The target is wheat (Triticum aestivum) eukaryotic translation initiation factor 4E-1.

Target sequence: MAEDTETRPASAGAEEREEGEIADDGDGSSAAAAGRITAHPLENAWTFWFDNPQGKSRQVAWGSTIHPIHTFSTVEDFWGLYNNIHNPSKLNVGADFHCFKNKIEPKWEDPICANGGKWTISCGRGKSDTFWLHTLLAMIGEQFDFGDEICGAVVSVRQKQERVAIWTKNAANEAAQISIGKQWKEFLDYKDSIGFIVHEDAKRSDKGPKNRYTV

Starting minibinder: NKDRKYYTIFYLMAFMSDEQLDEMLKLISGGNPDFIKEFKKVIKKLRKALKEGASEKEIKKYLKKLKKITEKYGSFGDVKMWFYNVINR

This is the structural model for those sequences.
């Protein structure tokens, strides 16, 4: 709600003149709602984030490499963003994109994520572009039966492989997690088994986290 | 609200580039050329209608036609579960 100033403002870009005008509505303008076609809303608002881990070599502040890029809640705003950022195949090794429901930070410390976990798929370098786009479309297009469990998605570019993950809220809700994992494999036509790891188990990684679920 | 949520994926697909759309349609149909041809024909009309600010009635005509195409091919297992959630809700 509030934060948005909220919203993204920004479409705001619009602003340049608008607000203010009064102009008069009948003519022109900007007016609220004024006769223009309304953008096609998504069911949720989402924030896209970028994380570039060049910090160690560049003395970036601790933990501060992830930052929000844009919040969107319409079909048109999503494509305006996506068409103007790099695909994963163009990112530096170590970089991540995150797309999370607005108001959920892409960190396991976020209270909504803290009791959750993630499904992960892996692929070779340069091969995640299609998996990433199709994951975003299925997620923001609300194709998951248990979409209310989804917090967001992450694509991670690493030296030997790339990964896409879907983060969910309630790791203990087995039915929801299994449904999400199975649907995700169908959406991507992904053939290998995938595992679900609970964030809290990864935090206590004496022996490496084990999959709580596999599909 | 249901209609919005139900058809949102078709709106998203209407703005894909032709290359992205072709890749997605091949994946979800197993490369079925008749599905791809029929679906692309209608999605391009939807795209034009959206860009031109067509009426809601005209937009819904194209959405319903896309739904019928996915049902036609989905009945025989040619189109994957991708559209099941759109169409059978």
């Amino acid at each position: 709600m509030a934060e948005d100033t909220e919203t993204r403002p920004a479409s705001a870009g619009a602003e340049e003149r608008e607000e203010g005008e009064i102009a008069d509505d009948g003519d022109g303008s900007s007016a609220a709602a004024a006769g223009r076609i309304t953008a096609h809303p998504l069911e949720n608002a989402w924030t896209f984030w970028f994380d570039n881990p060049q910090g160690k070599s560049r003395q970036v502040a601790w933990g501060s490499t992830i930052h929000p890029i844009h919040t969107f809640s319409t079909v048109e705003d999503f494509w305006g963003l996506y068409n103007n950022i790099h695909n994963p195949s163009k990112l530096n090794v170590g970089a991540d994109f995150h797309c999370f429901k607005n108001k959920i930070e892409p960190k396991w410390e976020d209270p909504i994520c803290a009791n959750g976990g993630k499904w992960t798929i892996s692929c070779g370098r340069g091969k995640s572009d299609t998996f990433w786009l199709h994951t975003l479309l299925a997620m923001i297009g609300e194709q998951f039966d248990f979409g209310d469990e989804i917090c967001g998605a992450v694509v991670s570019v690493r030296q030997k492989q790339e990964r896409v993950a879907i983060w969910t809220k309630n790791a203990a809700n087995e039915a929801a997690q299994i449904s999400i994992g199975k649907q995700w494999k169908e959406f991507l036509d992904y053939k290998d088994s995938i595992g679900f790891i609970v964030h809290e188990d990864a935090k206590r990684s004496d022996k490496g986290p084990k999959n709580r679920y596999t599909v | 609200n249901k209609d919005r949520k139900y058809y949102t994926i078709f709106y998203l697909m209407a703005f894909m580039s032709d290359e992205q759309l072709d890749e997605m349609l091949k994946l979800i149909s197993g490369g079925n050329p008749d599905f791809i041809k029929e679906f692309k024909k209608v999605i391009k009309k939807l795209r034009k209608a959206l860009k031109e600010g067509a009426s809601e009635k005209e937009i819904k005509k194209y959405l319903k036609k896309l739904k019928k195409i996915t049902e036609k091919y989905g009945s025989f297992g040619d189109v994957k579960m991708w559209f099941y959630n759109v169409i059978n809700r």

All structures and outcomes here are computed predictions, not measurements.

Problem: What does N85->T do in the binder's fifth helix?

Solution: N85->T is predicted to be severely damaging. Asparagine hydrogen-bonds to the backbone of target Q143, whereas threonine finds no lasting partner and the binder shifts. The shorter side chain probably cannot reach that backbone. The starting design remains the running best.

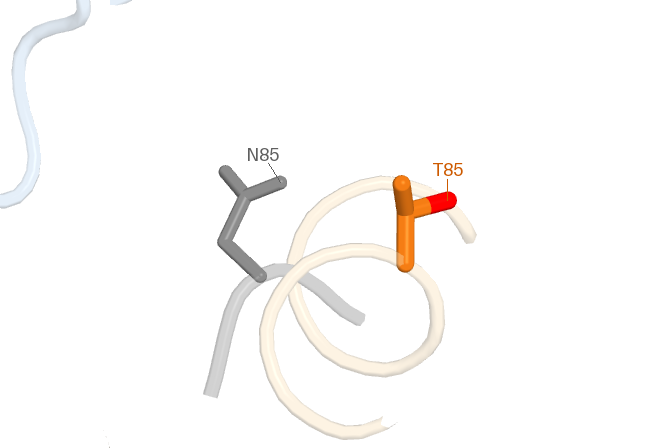
N85->T, with the old side chain gray and the new one orange; target residues, blue in close-ups, are too distant to appear here. The close-ups each come from a single predicted structure, whose polar contacts are dashed; only those that persist from model to model count as bonds in the text.

Problem: How does F15->L + V86->Y fare, in helices 1 and 5?

Solution: The pair ranks far worse and is dropped. L15 keeps target E76 and W79 but loses V75, which the larger ring covered. Y86 lies against target E142 and Q143 and hydrogen-bonds to the G141 backbone. The pose moves, and neither mutation can be blamed individually.

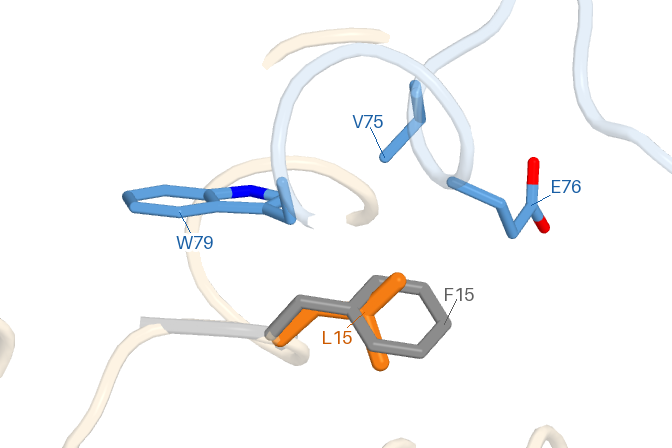
F15->L beside target V75, E76 and W79.

Problem: What follows from M24->L in helix 2?

Solution: M24->L ranks slightly better and becomes the running best. Leucine stays against target H134 but gives up L137, while binder Q20 gains contact with target W79. These exchanges do not clearly explain the small gain.

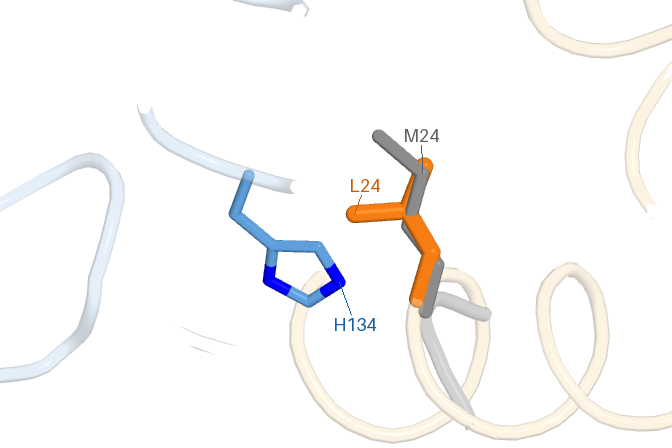
M24->L beside target H134.

Problem: What happens with W82->Y in helix 5?

Solution: W82->Y underperforms badly in silico, so tryptophan stays. In the running best, it rests on target E186 and F187 and hydrogen-bonds to the E186 backbone. Tyrosine keeps F187 but trades E186 for target Q143 and a hydrogen bond to D145, in a shifted pose. Tryptophan's broad ring and NH donor seem to fit this site better.

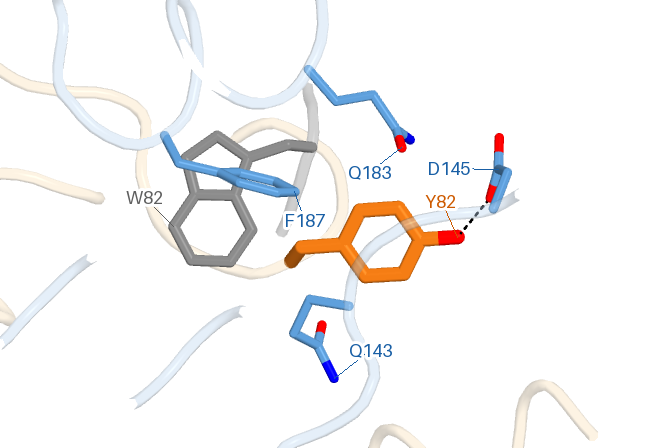
W82->Y among target Q143, D145, Q183 and F187.

Problem: How does helix 2 respond to L24->H?

Solution: L24->H is predicted to be tolerated, with no gain, and leucine stays. Histidine only grazes target H134, where leucine sat firmly. The binder shifts and its N-terminal end picks up target D25 and D27, which may offset lost contacts.

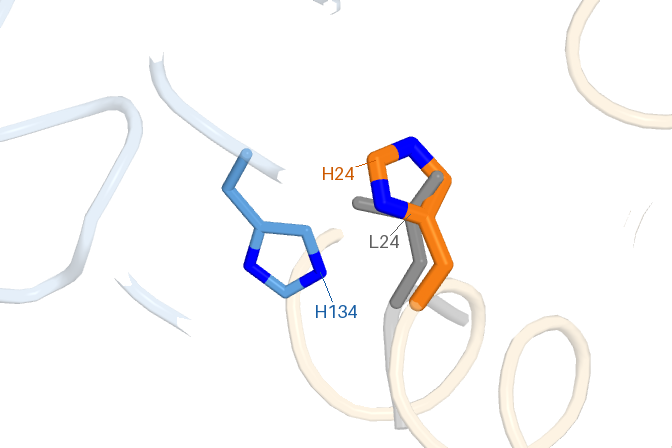
L24->H next to target H134.

Problem: What is the effect of Y11->K + D18->A, in helices 1 and 2?

Solution: This variant ranks about level with the running best and is not kept. Lysine only brushes target H40 and V75, which tyrosine covered, and binder position 18 has no stable contact either way. A new salt bridge from binder R4 to target E43 may compensate.

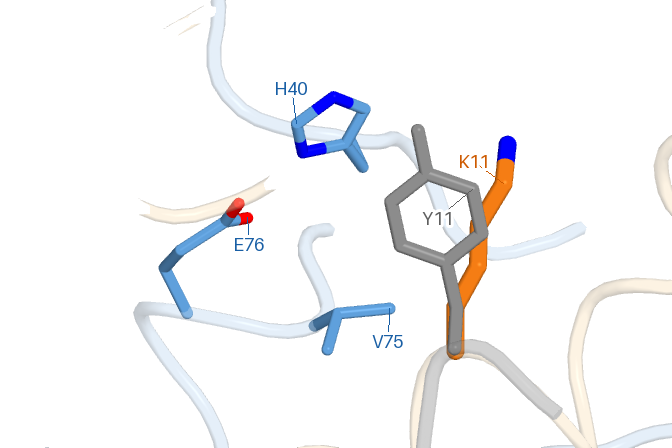
Y11->K near target H40, V75 and E76.

Problem: What does F15->Y change in helix 1?

Solution: F15->Y leaves the ranking essentially unchanged and is set aside. Tyrosine preserves the ring contacts with target V75, E76 and W79 and adds a hydrogen bond to E76, as the pose shifts. Such bonds compete with water, which could explain the lack of benefit.

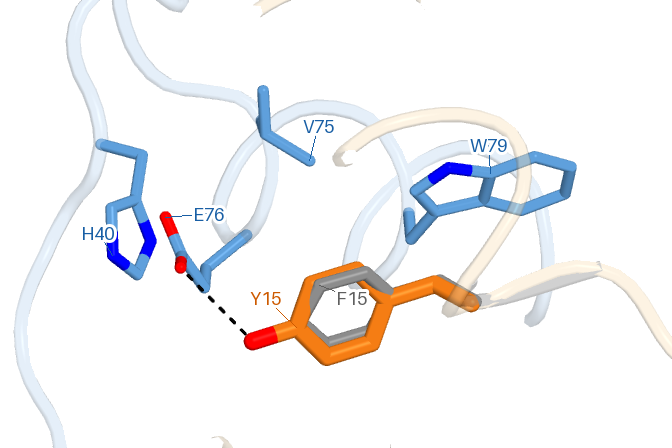
F15->Y with target H40, V75, E76 and W79.

Problem: Where does D18->I + K80->P rank, with mutations in helix 2 and a loop?

Solution: It ranks far worse and is discarded. Proline removes the salt bridge between binder K80 and target D189, I18 scarcely reaches target D24, and the binder moves. That bridge also vanished harmlessly with F15->Y, so proline's rigid backbone or the hydrophobic isoleucine may matter more. Their effects cannot be separated.

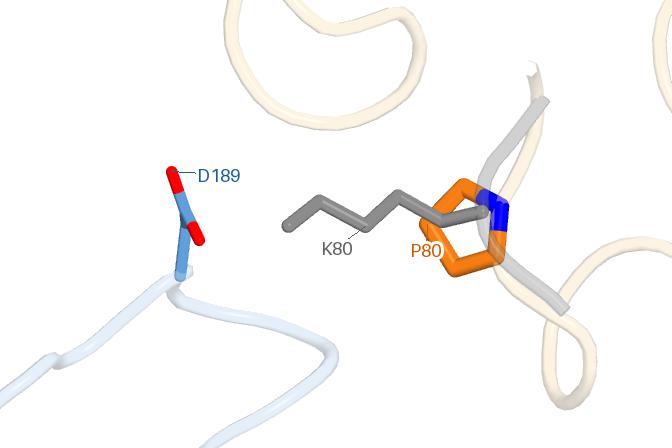
K80->P near target D189.

Problem: What comes of F15->Y + V86->F, in helices 1 and 5?

Solution: The pair outperforms the running best in silico, and both mutations join M24->L. Y15 holds the same three target residues as phenylalanine. F86 extends valine's contact with target Q143 to E142, and in the adjusted pose binder I9 meets target G141. Since F15->Y alone was neutral, the gain probably comes from the larger nonpolar surface of F86, at least alongside Y15.

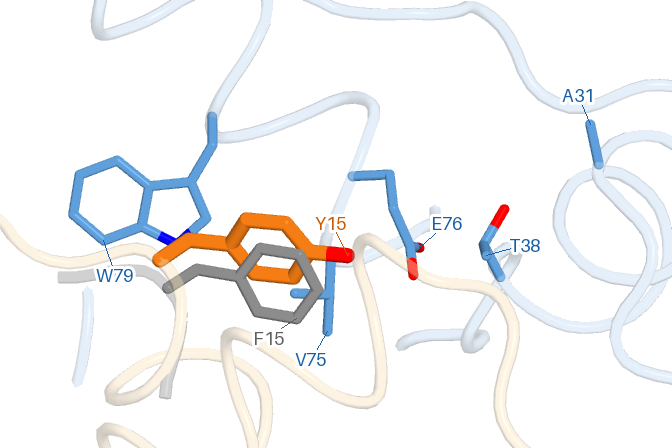
F15->Y among target A31, T38, V75, E76 and W79.

Problem: Does I59->L in helix 4 alter the ranking?

Solution: I59->L is predicted to be slightly advantageous and is carried forward. Isoleucine had no persistent target contact, and leucine only skims target H40. Binder E56 gains a hydrogen bond to that histidine, so the benefit may be indirect.

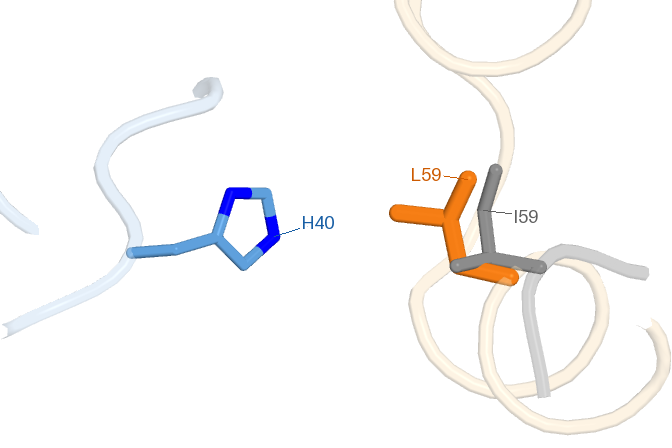
I59->L near target H40.

Problem: How does E56->Q fare in the same helix?

Solution: E56->Q ranks about the same, and glutamate stays. Its hydrogen bond to target H40 gives way to glancing contacts with target R36, T38 and H40, while the backbone of binder G53 bonds to R36. The bond to H40 thus appears replaceable.

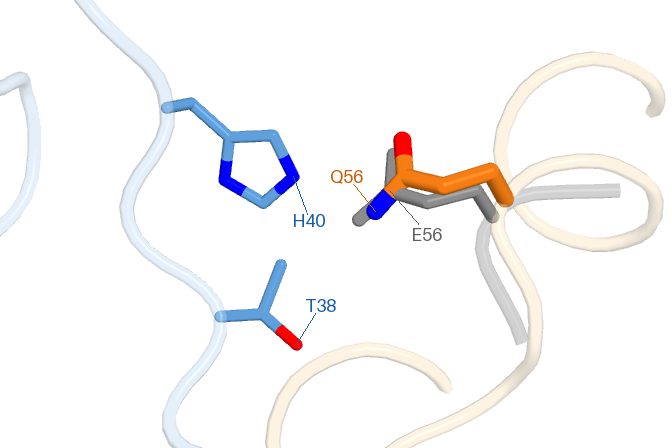
E56->Q beside target T38 and H40.

Problem: What does F86->T do in helix 5?

Solution: F86->T underperforms in silico and is rejected. Threonine hydrogen-bonds to the side chain and backbone of target Q143, where the ring had rested. However, binder I9 loses target G141 and binder W82 loses target E186. The new bonds apparently cannot replace the packing that phenylalanine supports.

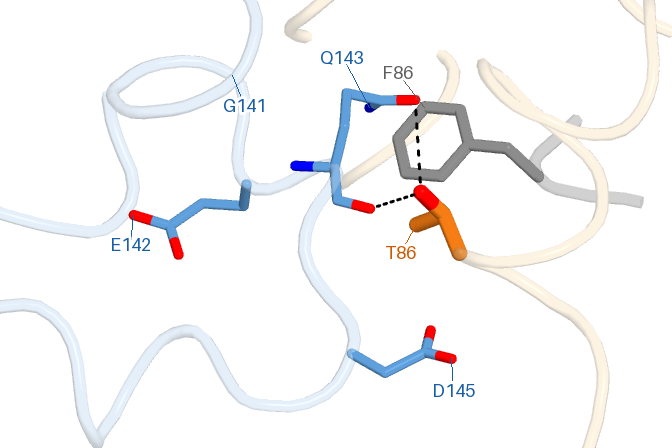
F86->T with target G141, E142, Q143 and D145.

Problem: What is the result of L24->Q in helix 2?

Solution: L24->Q is predicted to be tolerated but no better, leaving the running best unchanged. Glutamine hydrogen-bonds to target H134 in place of leucine's nonpolar contact. Together with the histidine variant, this suggests a permissive position.

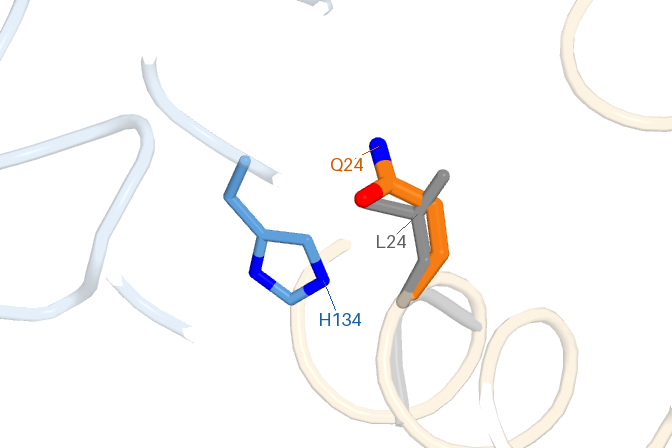
L24->Q beside target H134.

Problem: How does I9->L + L27->I compare, in helices 1 and 2?

Solution: The two swaps rank about even with the running best and are not adopted. Binder L9 keeps target Q143 but loses G141, and binder I27 keeps target D189 but loses L188. Similar size and hydrophobicity may be enough here.

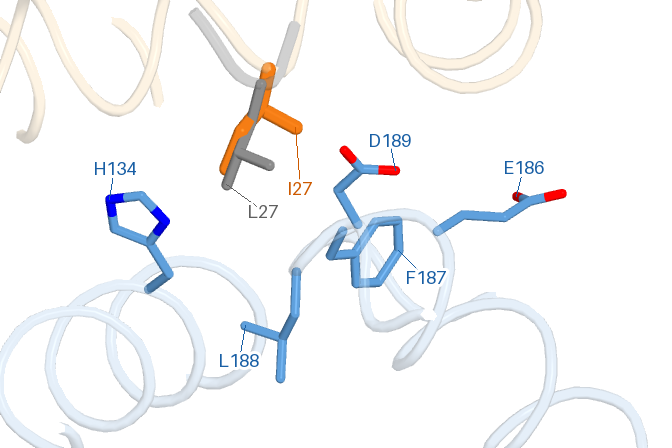
L27->I among target H134, E186, F187, L188 and D189.

The best design overall carries F15->Y + M24->L + I59->L + V86->F. It ranks far better than the start, and its interface is predicted with confidence.

Final sequence: NKDRKYYTIFYLMAYMSDEQLDELLKLISGGNPDFIKEFKKVIKKLRKALKEGASEKELKKYLKKLKKITEKYGSFGDVKMWFYNFINR

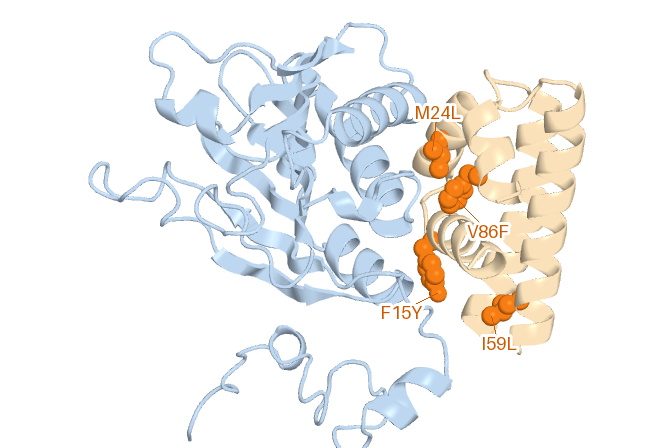
The final complex, with the target pale blue, the binder pale orange and side chains that differ from the start as orange spheres.

The predictions favor a binder that covers the target's nonpolar V75, W79, L137 and I140 with L12, M16 and an aromatic residue at position 15, either phenylalanine or tyrosine. The roles of binder L12 and M16 rest on modelled contacts alone. Helix 5 shows the clearest preferences: tryptophan at 82 against target E186 and F187, asparagine over threonine at 85, and phenylalanine at 86 against target Q143.

Leucine is mildly favored over the starting residues at binder positions 24 and 59, while positions 9, 11, 24, 27 and 56 accept some variation. The predictions argue against W82->Y, threonine at 85 or 86, and the pairs F15->L + V86->Y and D18->I + K80->P. In helix 5 especially, they favor keeping well-fitted aromatic rings over trading them for new hydrogen bonds.